Side-chain substitutions in a minibinder against a MerR-type domain

A tyrosine on a helix of the target, an HTH merR-type domain-containing protein from Bacillales, sits amid a site of basic and aliphatic side chains. The binder addressing this site is a 73-residue helical minibinder. All structures and binding outcomes described here are computed, and none is measured.

Target sequence: MGDQPLTIQQAAVRTGLSVHTLRYYEKIGLMEPVARGENGHRSYHTHNLEWIELIARLRNTGMPIADMQRFADLMRQGNDGIGQRRQLLQEHEQTLLAQVKDLQDTLRVLRGKIEYYQAWEARHSKETKQNTE

Starting binder sequence: NPVIPLTAEEVAAILDDVERVGRQGPNEELVFKYLGRAQEAGDDDAFEKIVELMLKAEADDEARKAAKKAGNQ

Structure prediction before any mutation:
Amino acid sequence: MGDQPLTIQQAAVRTGLSVHTLRYYEKIGLMEPVARGENGHRSYHTHNLEWIELIARLRNTGMPIADMQRFADLMRQGNDGIGQRRQLLQEHEQTLLAQVKDLQDTLRVLRGKIEYYQAWEARHSKETKQNTE
Amino acid sequence: NPVIPLTAEEVAAILDDVERVGRQGPNEELVFKYLGRAQEAGDDDAFEKIVELMLKAEADDEARKAAKKAGNQ
């Protein structure tokens, strides 16, 4: 696939984010300042999009902004920051595992409610027919 | 379609709202709503001021957490 750089509008479409979210992420240090092309507009390359997608996933699953800023700072350290980046991601992994368990527990509860209401409807549909004799 | 600019009164109201809510902690949903409006209006000055207030709210919240941790030794 060609690695033609994208405009900020195209990057927003590709990542599913808004233009103002991308500008916000840049201003708060979650990514490197995006390169400017010959016309002075932001020029997004493949590595920028891959990073943005990771950042969006971390944020959407509840990583605090301060931790995301620290993660981005550690990325700028290159190989020296690998251990600390791993630790941050492992901490977030535990948060994700707890979220998965909560969702599974919620599904179990919902299934029980659905079965109860279905049984109620079956009884009361029959009772309604008998009452309209 | 034409750009609908923010009036000075609208900017002042937005900044006041972000600052007031930010005293209780960072509120990303509110901030993104207003950043979107500033972006739509092409008002870069308002955009930057909203970002500054959000960063302040984040820093104040972090300081409160650190003070609680120090007090709970």

The binder's second and third helices face that tyrosine, Tyr24, along with target residues including His20, Arg23, Lys27, Ile28, Arg59 and Ile65. Each round makes substitutions in the incumbent, the best binder so far, and is judged against it.

Round 1 makes Phe47Tyr in helix 3, where the phenylalanine rests against target His20, Arg23 and Lys27. The predicted interface is far worse than the incumbent's. No reliable bound arrangement emerges, possibly because the added hydroxyl is hard to accommodate among these side chains.

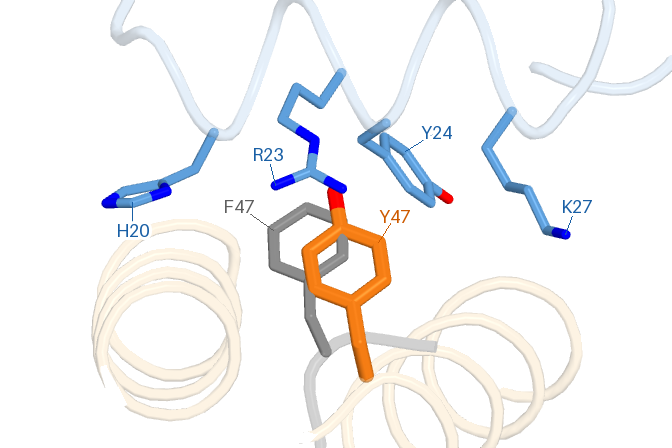
Phe47Tyr, with the old side chain in gray, the new in orange, and target His20, Arg23, Tyr24 and Lys27 in blue. Throughout, dashed lines are the polar contacts of just the one model drawn; the discussion ignores those that don't recur across predictions.

Round 2 makes Leu55Tyr, replacing a helix 3 contact with target Ile28. In silico, affinity declines sharply. The variant cannot be placed with confidence, and a large aromatic ring may fit poorly at this aliphatic contact.

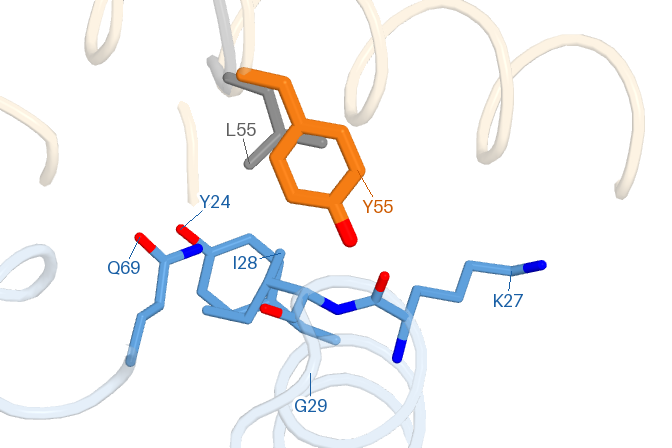
Leu55Tyr, overlaid on the earlier pose, with target Tyr24, Lys27, Ile28 and Gln69.

Round 3 combines Glu48Asp and Glu62Val in helix 3. Binder Glu48 forms a salt bridge with target Lys27, while Glu62 grazes target Ala66. The interface is predicted to become stronger, and both substitutions are carried forward. Asp48 keeps the bridge with a shorter side chain, and Val62 makes no lasting contact. A less flexible bridge could help, but this round cannot separate the two changes.

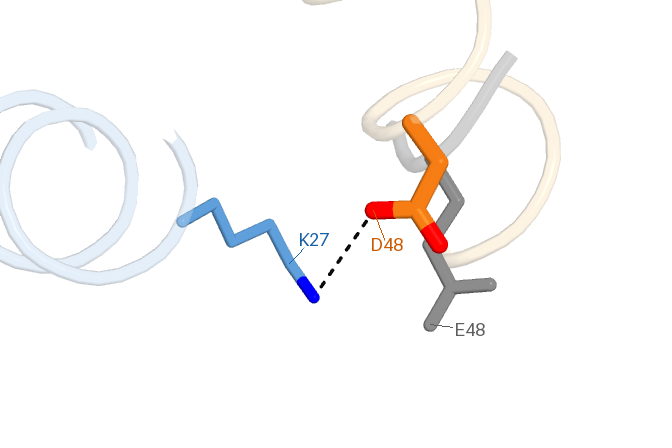
Glu48Asp beside target Lys27.

Round 4 pairs Gly36Thr with Gln39Leu in helix 2. The glycine just reaches target His20, and the glutamine lies against that histidine and hydrogen-bonds to target Arg23. Modelled binding deteriorates greatly. The complex is left uncertain; a beta-branched threonine may strain the helix, or leucine may suit this polar patch poorly.

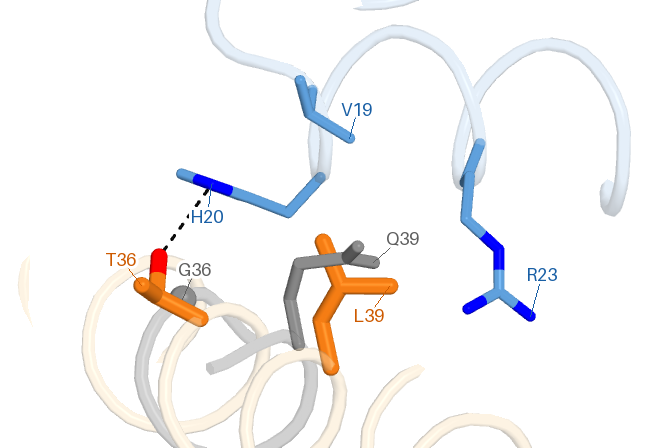
Gly36Thr and Gln39Leu near target Val19, His20 and Arg23.

Round 5 makes Glu28Ile in helix 2 and Val51Pro in helix 3. The glutamate pairs with target Arg59, and the valine touches target Tyr24. The computed interface is much poorer than the incumbent's, with no dependable placement. Either the lost charge pair or a helix-breaking proline could be responsible.

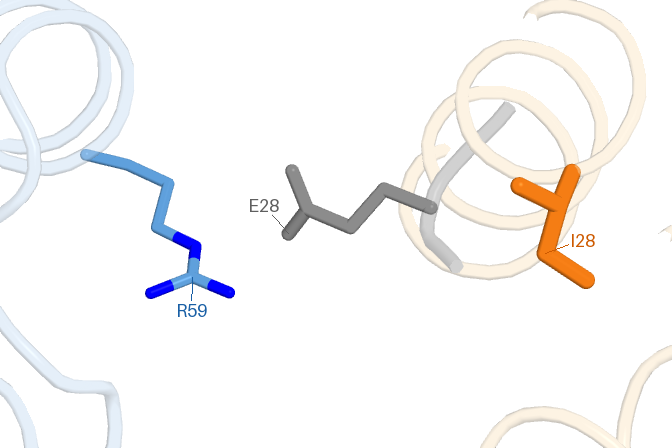
Glu28Ile, overlaid on the earlier pose, with target Arg59.

Round 6 combines Glu28Lys, at the same bridge to target Arg59, with Glu58Phe, where helix 3 meets target Ile65. Predicted affinity falls steeply, and the binding geometry is unresolved. Repulsion between lysine and arginine is a plausible cause, although the bulky phenylalanine may contribute.

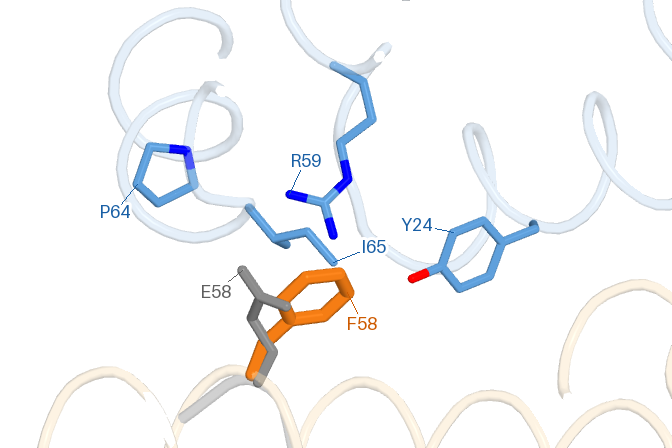
Glu58Phe, overlaid on the earlier pose, with target Tyr24, Arg59, Pro64 and Ile65.

Round 7 makes Asp44Trp in helix 3, where the aspartate forms a salt bridge with target Arg23. The interface is expected to become far weaker. No convincing complex forms, which suggests that a large neutral ring cannot stand in for the carboxylate.

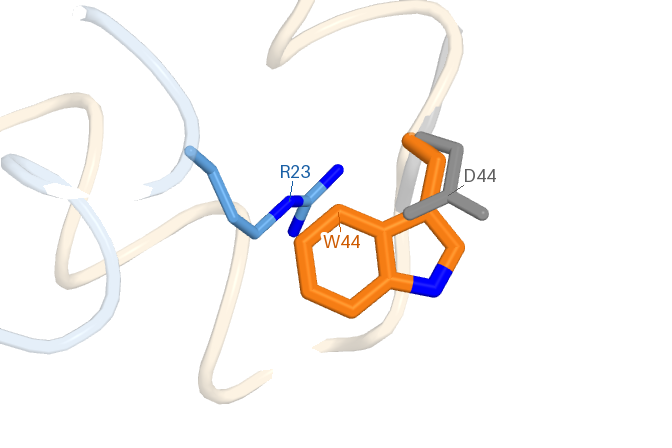
Asp44Trp, overlaid on the earlier pose, with target Arg23.

Round 8 makes Val51Ile, enlarging a side chain that touches target Tyr24. Predicted binding stays about the same, so valine is retained. The isoleucine reaches both Tyr24 and Lys27 of the target; there appears to be room for an extra carbon but little reward for it.

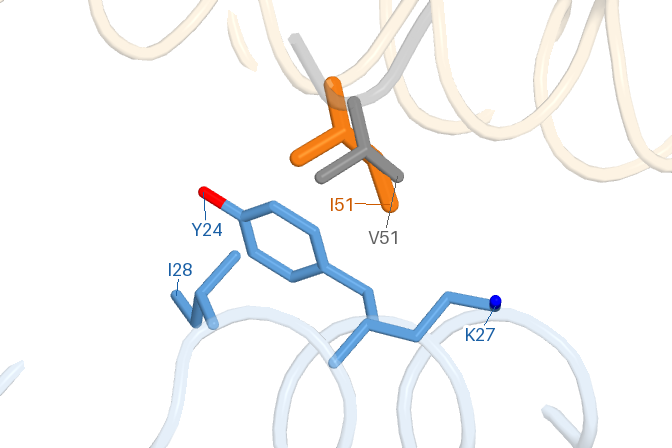
Val51Ile among target Tyr24, Lys27 and Ile28.

Round 9 makes Val62Glu, restoring the starting residue where valine has no stable target contact. The predicted interface is better, and this variant becomes the incumbent. Glu62 only brushes target Pro64, so the contacts do not explain the gain. The incumbent now differs from the start by Glu48Asp alone, which points to that substitution as the useful part of round 3.

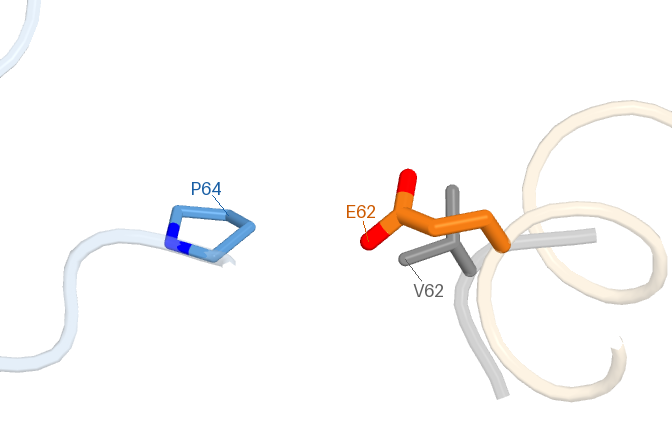
Val62Glu near target Pro64.

Round 10 makes Leu55His at the contact with target Ile28. Computed affinity drops markedly. The histidine only skims target Gln69, and binder Glu58 loses both a salt bridge to target Arg59 and its contact with target Ile65. Taken with Leu55Tyr, this suggests that polar rings substitute poorly for leucine in seating this end of helix 3.

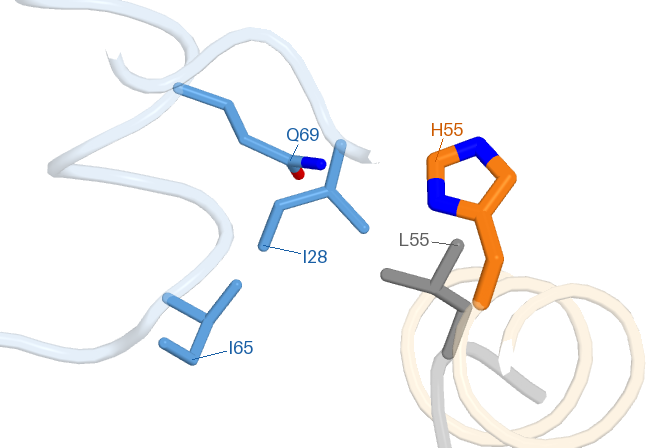
Leu55His with target Ile28, Ile65 and Gln69.

Round 11 makes Phe32Leu in helix 2. The phenylalanine lies against target Thr21 and Tyr24 and has a backbone hydrogen bond to target His20. The interface is predicted to strengthen, and the substitution is kept. Leucine preserves those contacts, while binder Glu28 now touches and hydrogen-bonds to target Tyr24. In exchange, binder Asp48 and Val51 lose packing against target Lys27 and Tyr24, respectively, and binder Glu58 loses its bridge to target Arg59. The smaller side chain may let helix 2 settle more favorably around the tyrosine.

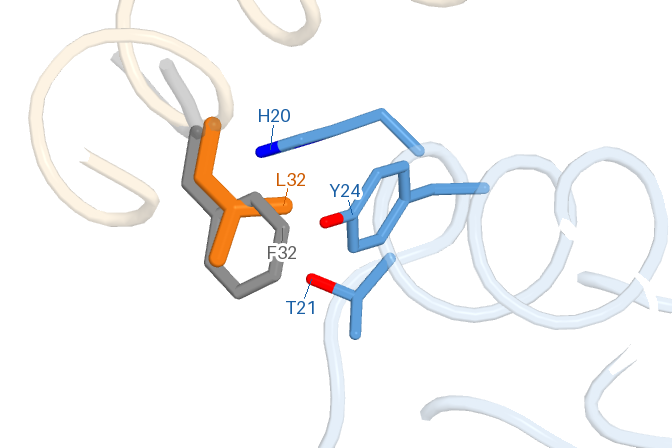
Phe32Leu with target His20, Thr21 and Tyr24.

Round 12 combines Gln39Glu and Glu58Ile. The glutamine touches target His20 and hydrogen-bonds to target Arg23, while the glutamate leans on target Ile65. Modelled binding improves, and both substitutions enter the incumbent. Glu39 keeps the histidine contact and forms a salt bridge with the arginine, Ile58 covers target Ile65 and Ala66, and binder Glu28 also reaches Ile65. Better charge pairing and better hydrophobic matching are both plausible, but neither is tested alone.

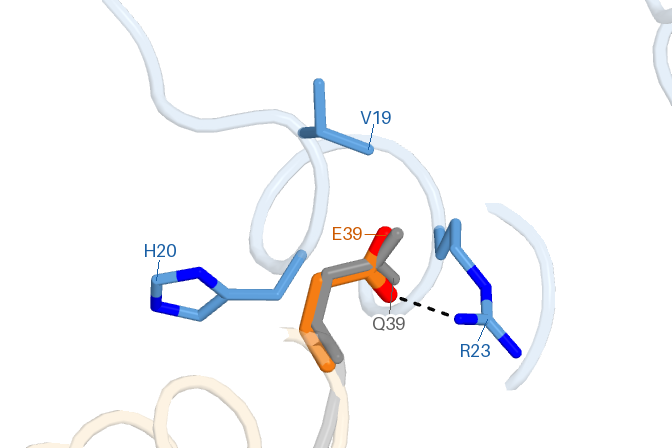
Gln39Glu with target Val19, His20 and Arg23.

Round 13 makes Asp44Glu, lengthening an acid paired with target Arg23. The computed interface is about equal to the incumbent's, and aspartate stays. The salt bridge survives, suggesting that charge matters more than length here.

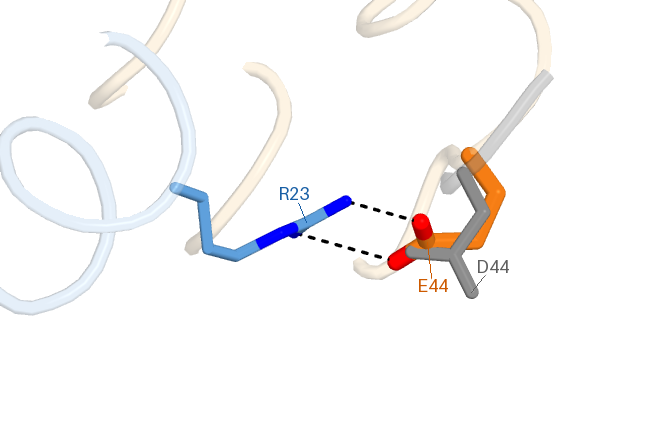
Asp44Glu beside target Arg23.

Round 14 pairs Glu28Tyr with Phe47His. The glutamate engages target Tyr24, Arg59 and Ile65, and the phenylalanine sits against target His20, Arg23 and Lys27. In silico, affinity declines severely. No trustworthy arrangement is found; two well-connected positions change at once, and either could account for the loss.

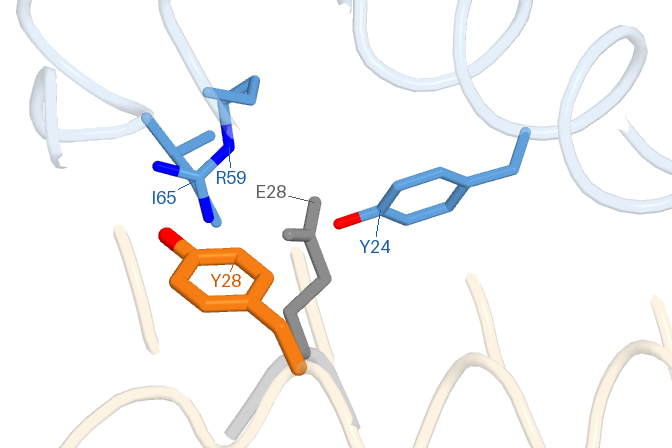
Glu28Tyr, overlaid on the earlier pose, with target Tyr24, Arg59 and Ile65.

Round 15 combines Gly36Glu, at a marginal contact with target His20, and Asp44Glu, at the bridge to target Arg23. The interface is predicted to become neither stronger nor weaker, and the incumbent stands. Glu36 rests on the histidine and Glu44 keeps the bridge, so position 36 can apparently accept a side chain.

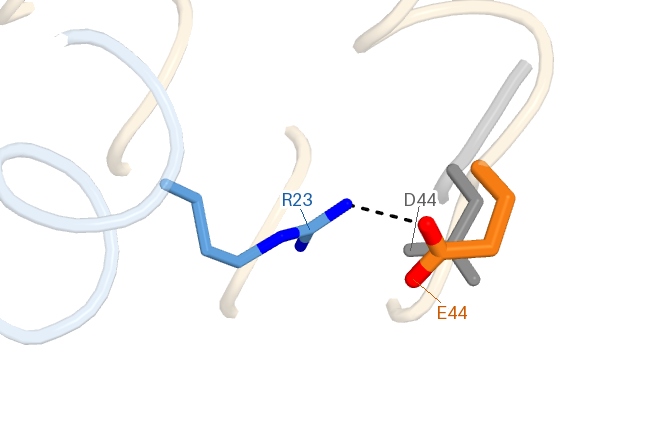
Asp44Glu in the double variant, with target Arg23.

Round 16 combines Glu39Tyr and Asp44Glu. Both existing acids pair with target Arg23, and Glu39 also touches target His20. Predicted binding is essentially unchanged, and neither substitution is kept. Tyr39 gives up its bridge and lies against target Val19 and His20, Glu44 holds the arginine, and binder Leu35 loses contact with the histidine. The added packing may offset the lost charge pair, or that second bridge may contribute little.

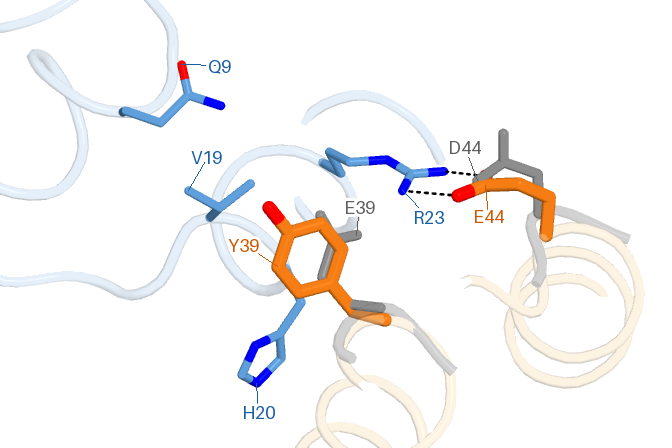
Glu39Tyr and Asp44Glu with target Gln9, Val19, His20 and Arg23.

The best design overall is the round 12 variant, which carries Phe32Leu, Gln39Glu, Glu48Asp and Glu58Ile. Its predicted binding is far better than that of the start, and its interface is modelled with confidence.

Final binder sequence: NPVIPLTAEEVAAILDDVERVGRQGPNEELVLKYLGRAEEAGDDDAFDKIVELMLKAIADDEARKAAKKAGNQ

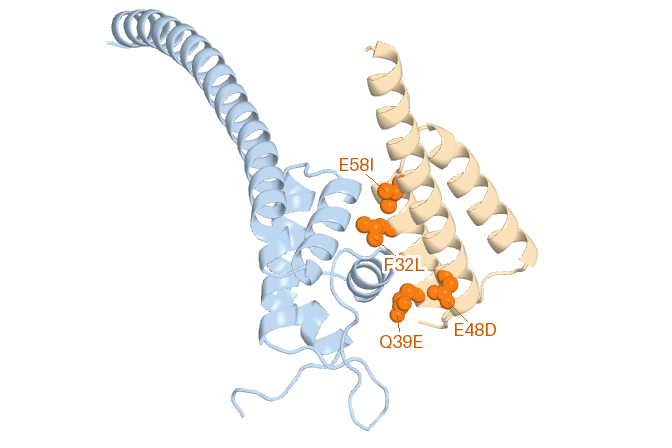
The final complex, with the target in pale blue, the binder in pale orange, and side chains that differ from the start as orange spheres.

The predictions favor a binder that sets acids against the target's basic residues: Glu28 against Arg59, aspartate or glutamate at position 44 against Arg23, and aspartate in preference to glutamate at position 48 against Lys27. Between these charge pairs they favor nonpolar side chains. Binder Leu32, Leu35 and Met54 surround target Tyr24, Phe47 spans target His20, Arg23 and Lys27, and Leu55 meets target Ile28. Valine or isoleucine serves at binder position 51, and Ile58 covers target Ile65 and Ala66, although its separate benefit is untested. Binder position 39 accepts glutamate or tyrosine, and position 62 does better with glutamate than valine.

The predictions disfavor tyrosine at binder position 47, polar rings at 55 and tryptophan at 44. On the less direct evidence of paired substitutions, they also argue against removing the acid at 28, placing proline within helix 3, and combining threonine at 36 with leucine at 39.